The target was a nucleoside deaminase from Lachnospiraceae.

Target sequence: MTEKMMNKVMLECIRIARQNMDDDQYPIGAIITDDRGKIISSSRSSLRKELDPTNHPEIAAIRKASKILKRRKLKKCYLFTTLEPCPMCTSAAIWACMEGIVYGASQEEAIKFVEEYPEHKLSWRQIPITADYIISKSGAKIKLFGGIQKKLCQGLFK

Starting minibinder: QRLRDLIDAALAYGESLIDEEGGEAFLDELADLMNSPDATREDYERLVRRYEERYGIPAEEAAEEARRRLRQR

Computed backbone of the complex, before any changes:
Amino acid sequence: MTEKMMNKVMLECIRIARQNMDDDQYPIGAIITDDRGKIISSSRSSLRKELDPTNHPEIAAIRKASKILKRRKLKKCYLFTTLEPCPMCTSAAIWACMEGIVYGASQEEAIKFVEEYPEHKLSWRQIPITADYIISKSGAKIKLFGGIQKKLCQGLFK
Amino acid sequence: QRLRDLIDAALAYGESLIDEEGGEAFLDELADLMNSPDATREDYERLVRRYEERYGIPAEEAAEEARRRLRQR
């Protein structure tokens, strides 16, 4: 997985997330790839529509990838997401034995956005536990790459 | 014509430039426009045209590819 590949896949994540911009859904996109950047599955947030508090785009993408690959362990697969995964989604990637996580905007940046724009229609609520912290405590050897296309991903908050 | 469609086409164009030397500057400039409350359709068109002239890579082909990917989901 090269940096150029990470950038290309993140741009597709962003396009997926942008499909939610007027739909009263969080503009968050997720993609599962193999170790060469080939897309296996994708999802965008439907949390506010599906009435399922666990239906994050990362979770949906992981479940789709498992069905497509017909296996529970997603070894040599990467999770791409436009926003740093929450503790639930980070742990899901760990349970799936994924090779790495690639994210754009950080949890901290979402918190700062909420502080600056408290009247925004989407709360962007965060559980303030970072993906790095979860991984460090888990003993998993999952790779973590943050800030990929960060500025473009930050634009999704608005 | 929606500004959203123009931005999506610009994102697709930026993907085509990742393999070009200096092409990441396009994505940085695009991000600056997307984060600006005052950015207009003309601003995006001017950005895309400048890079089309520099690299000789037509943005229309990138936009068509992006629409095709969205339909094949």

Nothing here was measured in the lab: every structure and every effect on binding is a model's prediction.

## Trial 1: R73Q

R73Q seemed to leave predicted affinity where it was. The binder's terminal arginine had no lasting partner, and glutamine only grazed target E12 and Q19, so little was at stake. The starting design remained the parent, the best design so far and the base for the next trial.

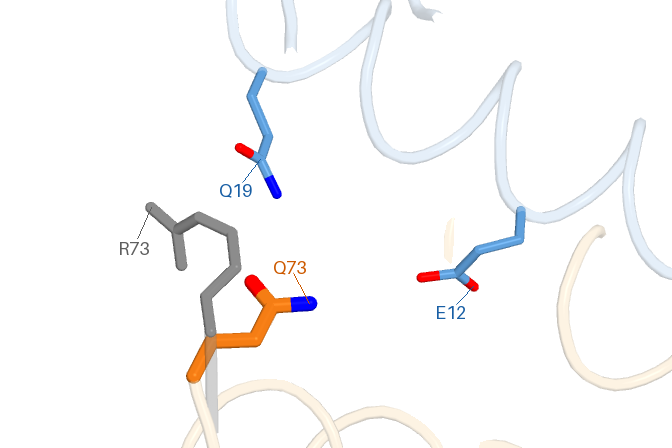
R73Q near target E12 and Q19, with the old side chain in gray, the new one in orange and target residues in blue. Each close-up shows one of several predicted models, with close polar atoms joined by dashes; the text counts only contacts that most of the models share.

## Trial 2: D8Y

The D8Y variant was predicted to bind less strongly. On the binder's first helix, D8 had formed a salt bridge with target R18, which a neutral, bulky tyrosine cannot do. That loss is a plausible cause, though the variant could not be placed reliably on the target. D8 stayed.

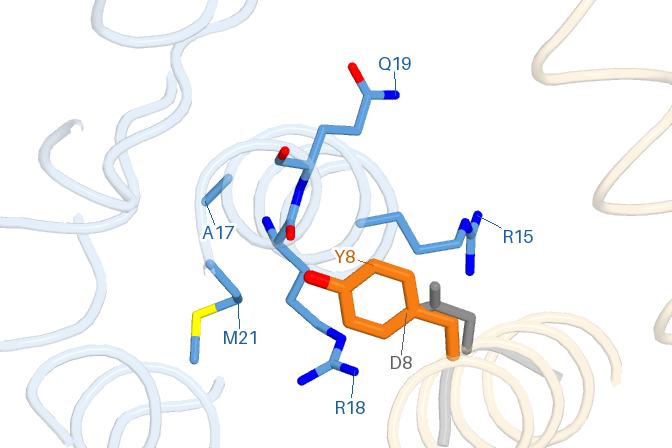
D8Y laid onto the parent's pose, near target R15, R18 and Q19.

## Trial 3: R69Q

R69Q came out of the modelling as a probably neutral change. On the binder's fourth helix, R69 had paired with target E12 while sitting near the like charge of target R15. Glutamine gave up both the attraction and the repulsion, which may have cancelled out. Binder N35 also lost its backbone hydrogen bond to target K158. The parent stood.

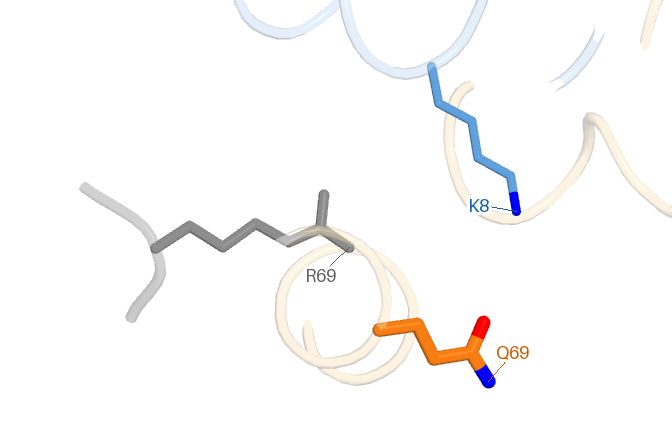
R69Q near target K8, with the parent laid onto the variant's pose.

## Trial 4: R69N

R69N appeared to leave computed affinity unchanged. Like glutamine, asparagine found no stable partner, and binder N35 again let go of target K158. This suggested that the arginine's mixed electrostatics added little overall. The mutation was not kept.

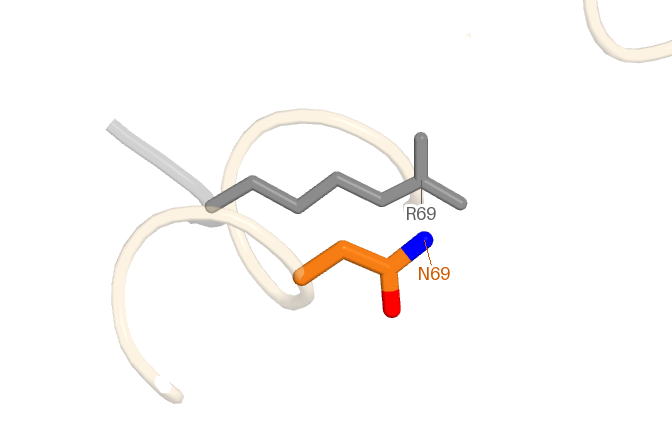
R69N, with the parent laid onto the variant's pose.

## Trial 5: A31Y

The A31Y variant was expected to bind far less strongly. A31, on the binder's second helix, had rested against target K151 and L152. A spot that fits a methyl group may have no room for an aromatic ring, but there was no trustworthy pose to confirm a clash. Alanine stayed.

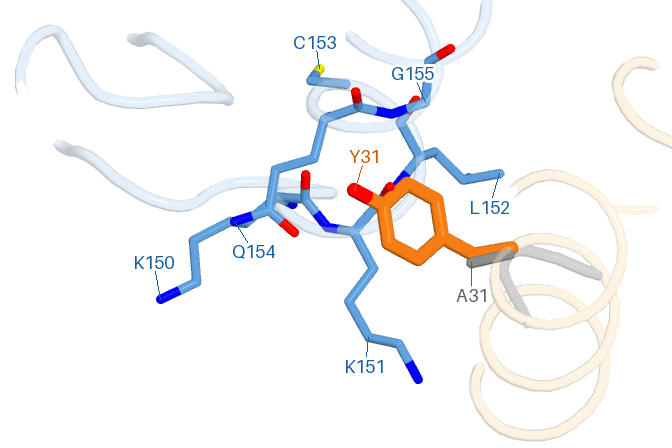
A31Y laid onto the parent's pose, near target K151, L152 and G155.

## Trial 6: L27F

L27F probably made a worse binder, according to the prediction. The second-helix leucine had leaned on target L11, and phenylalanine reached target L152 as well. However, first-helix contacts slipped: binder L11, I18 and D19 lost target R15, N7 and K8, respectively. The ring may have nudged that helix out of place, and it was not kept.

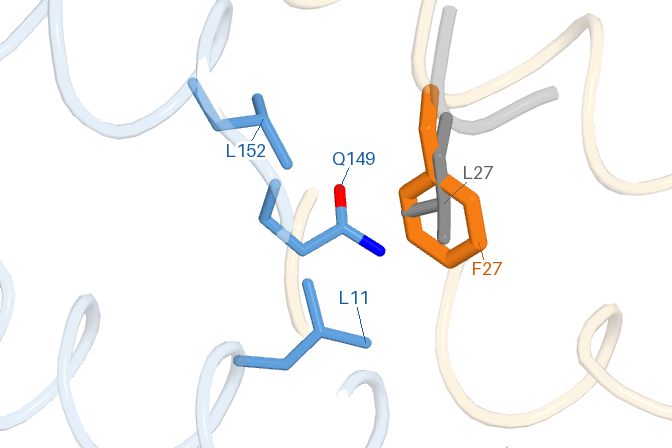
L27F beside target L11, Q149 and L152.

## Trial 7: L27H

L27H seemed to lower predicted affinity. Histidine also spanned target L11 and L152, and the salt bridge from binder D19 to target K8 broke again. Rings of quite different polarity had fared alike, pointing to shape as the likely problem. The parent kept its leucine.

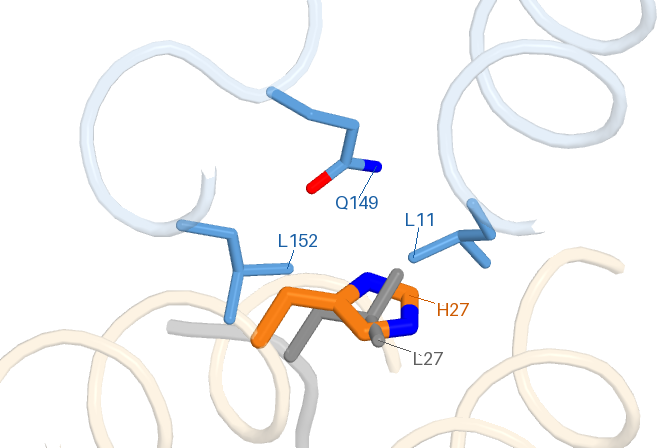
L27H beside target L11, Q149 and L152.

## Trial 8: R69S

The R69S variant was modelled as binding about as strongly as the parent. Serine just brushed target E12, while binder R73 settled against target I39. As with glutamine and asparagine, a neutral polar residue replaced the salt bridge at no apparent cost or gain, so the parent was unchanged.

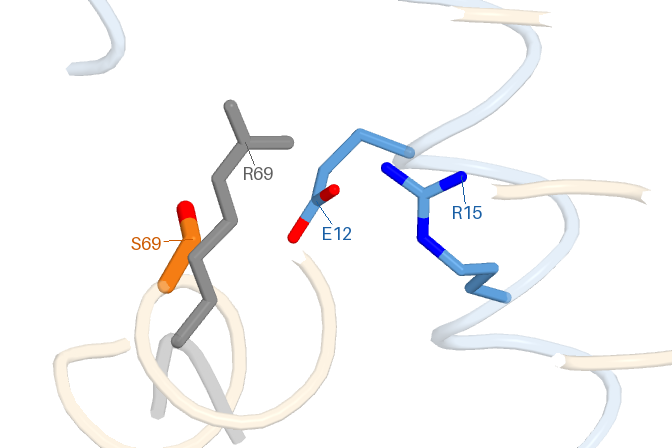
R69S near target E12 and R15.

## Trial 9: R2K/D19H

The prediction marked R2K/D19H as probably a worse binder. Neither residue at binder position 2 engaged the target. Farther along the first helix, D19H traded a salt bridge with target K8 for packing against target K4, which binder I18 stopped contacting. The lost charge pair is the likelier cause, although neither mutation was tried alone. Both were dropped.

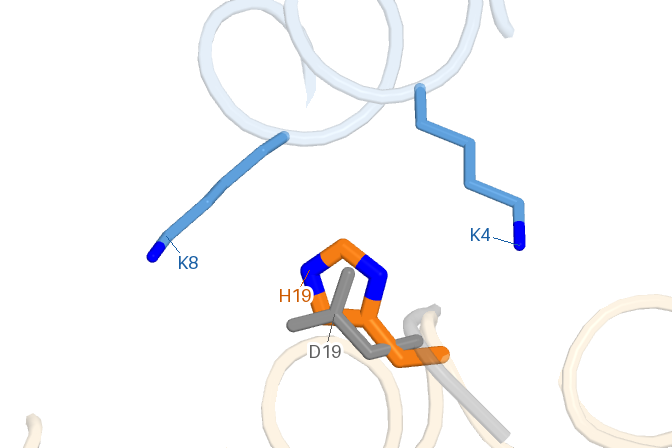
D19H near target K4 and K8.

## Trial 10: R4E/N35S

R4E/N35S appeared to leave computed affinity about level. Binder R4 had made a salt bridge with target D22 and a backbone hydrogen bond to target R18; glutamate instead paired with that arginine's charge. On the second helix, N35S gave up hydrogen bonds to target K151 and K158. The new bridge may have offset these losses, or they may have mattered little. The parent stood.

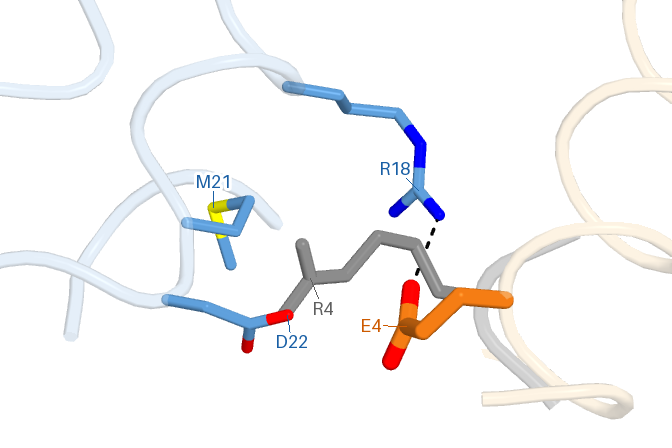
R4E near target R18, M21 and D22.

## Trial 11: E15M

The E15M variant was predicted to bind more strongly. The first-helix glutamate had lain against target K8 and L11 and bridged to target R15, but it also sat near the negative charge of target E12. Methionine kept the packing and extended it to E12. A hydrophobic side chain probably suited this patch because it could cover the carbon stems of charged residues without repulsion.

Elsewhere, binder D8 met target R15, and binder L70 formed a backbone-to-backbone hydrogen bond with target I39. In exchange, binder N35 lost its bond to target K151, binder R69 left target E12, and binder R67 replaced R69 as the like charge near target R15. E15M became the parent.

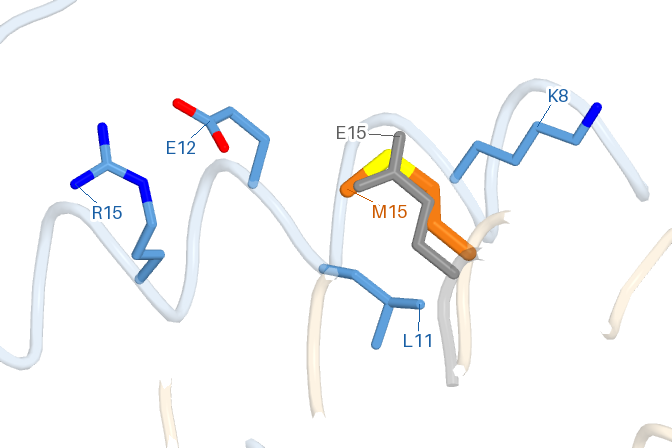
E15M among target K8, L11, E12 and R15.

## Trial 12: L70Y

L70Y was probably a step down in modelled binding. The fourth-helix leucine had touched target K8 and made the backbone bond to target I39, whereas tyrosine lay against target E12. Since either residue can make a backbone bond, its loss suggests that the ring repositioned this end of the binder. Binder D8 and M34 also lost packing against target R15 and R18, respectively, despite gains at binder L30 and N35. Leucine stayed.

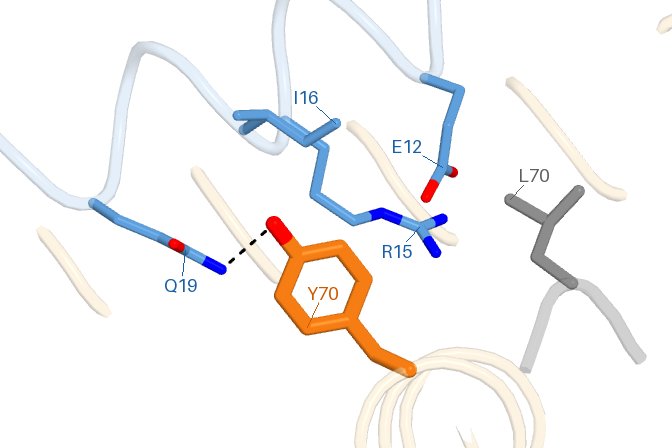
L70Y near target E12, R15 and I16, with the parent laid onto the variant's pose.

## Trial 13: M15I/L27T

M15I/L27T seemed to raise predicted affinity. Both positions kept their partners: target K8, L11 and E12 for isoleucine, and target L11 for threonine. Nearby, binder A12 gained packing against target R15, binder I18 reached target L11, and binder D8 swapped its packing against target R15 for a backbone hydrogen bond. The compact, branched side chains may have let the first helix settle closer, though neither can be credited alone. The pair was carried forward.

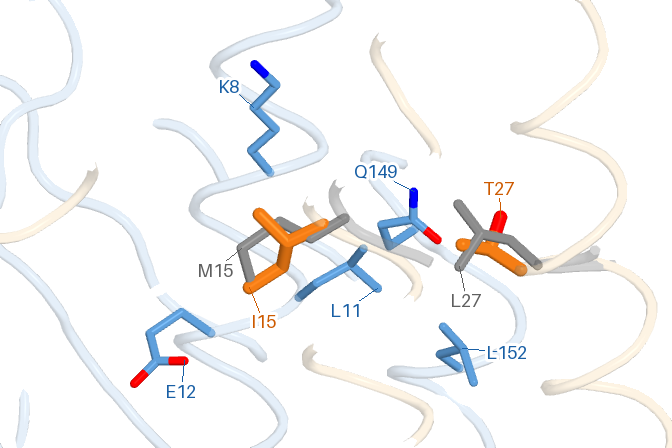
M15I/L27T near target K8, L11, E12 and L152.

## Trial 14: L30Y

The L30Y variant was expected to bind far more weakly. The second-helix leucine had only skimmed target L152, and tyrosine made fuller contact. But binder L11 lost its own hold on L152, binder I7 left target R18, and the backbone bond from binder D8 to target R15 disappeared. The ring seems to have crowded out the first helix, and it was discarded.

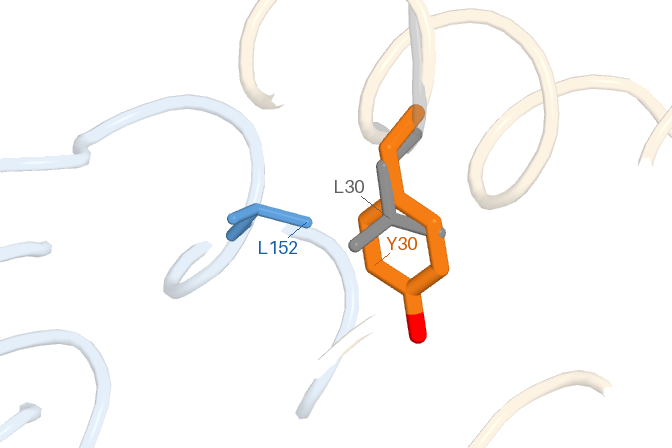
L30Y beside target L152.

## Trial 15: G14N

G14N was, by prediction, probably a much worse binder. The first-helix glycine had hardly touched target L11. Asparagine pressed against it, while binder A12, I15 and T27 lost contact with target R15, E12 and L11, respectively. Having no side chain here probably allowed a close approach, and a polar amide is a poor partner for leucine anyway. Glycine stayed.

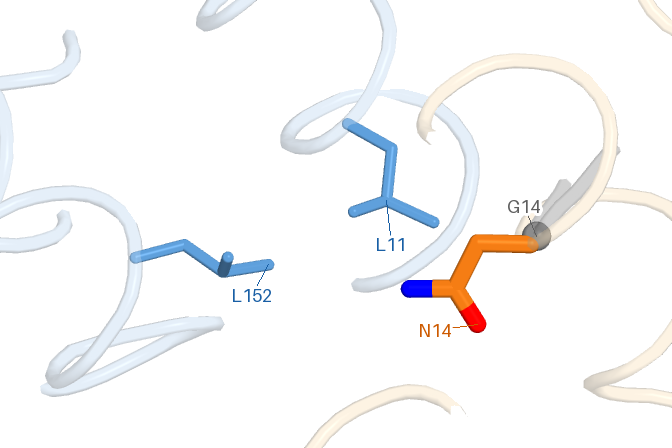
G14N near target L11 and L152.

## Trial 16: I7Q/A31M

I7Q/A31M appeared to lower computed affinity sharply. Binder I7 had lain along target R18, and binder A31 against target K151 and L152. The variant had no dependable pose, so new contacts could not explain the result. It echoed A31Y in suggesting little room at position 31, but the polar glutamine may have contributed too. Neither mutation was kept.

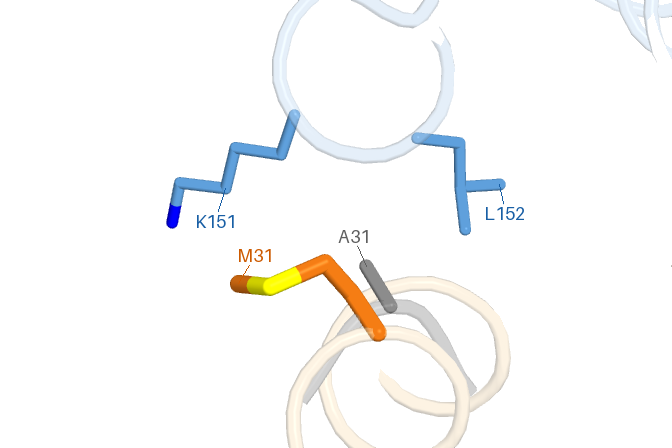
A31M beside target K151 and L152.

## Trial 17: R71Y

The R71Y variant was modelled as binding more strongly. The fourth-helix arginine had packed against target E12 and I39 and formed a salt bridge with the glutamate. Tyrosine preserved the packing and replaced the bridge with a hydrogen bond, while binder R67 gained packing against target E12. A rigid ring with a polar tip plausibly suited this part-hydrophobic, part-charged site. R71Y became the parent.

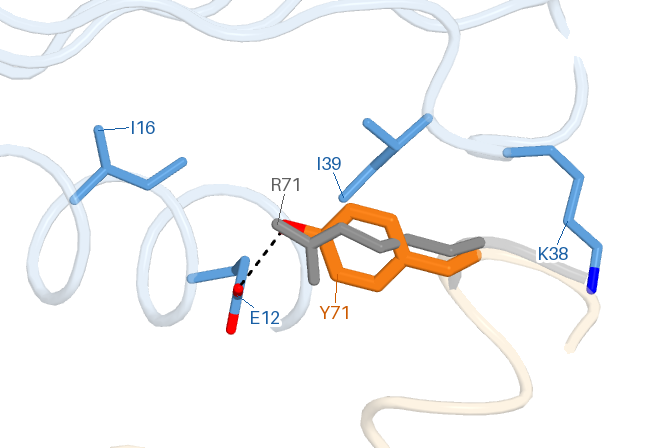
R71Y near target E12, I16, K38 and I39.

## Trial 18: D28R

D28R was probably neutral for predicted binding. The second-helix aspartate had made only glancing contact with target K151, and arginine found no regular partner, which may be why reversing the charge mattered so little. The parent stood.

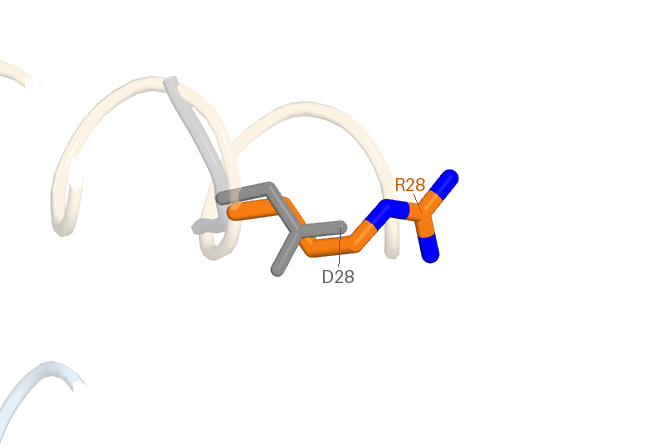
D28R on the binder.

## What the predictions favor

The best design came from trial 17 and carried E15I/L27T/R71Y relative to the start. It was predicted to bind far better than the starting design, with a confidently modelled interface.

Final sequence: QRLRDLIDAALAYGISLIDEEGGEAFTDELADLMNSPDATREDYERLVRRYEERYGIPAEEAAEEARRRLYQR

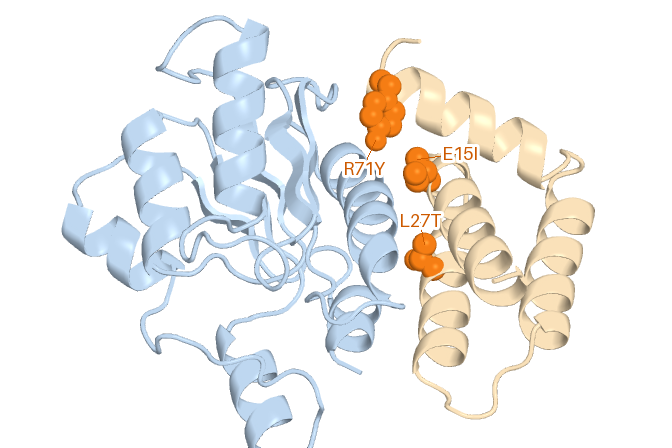
The final complex, with the target in pale blue, the binder in pale orange and the side chains of E15I/L27T/R71Y as orange spheres.

The predictions favor a close, hydrophobic fit. On the first helix, binder I7, L11, A12, I15 and I18 covered the target helix running from K4 to R18, and position 15 did better with a nonpolar side chain than with glutamate. Binder D8 and D19 flanked this strip with salt bridges to target R18 and K8, and both look worth keeping acidic.

On the second helix, the favored design placed compact T27 against target L11, and small A31 and nonpolar M34 against target L152. On the fourth, the predictions favor leucine at 70 and tyrosine at 71, next to target I39 and E12. Binder positions 4, 28, 35, 69 and 73 tolerated the changes tried, so not every polar contact appeared essential.

The main thing to avoid is added bulk at binder positions 14, 27, 30, 31 and 70. Wherever such a variant could be placed, its new contact came at the expense of others, and predicted binding fell.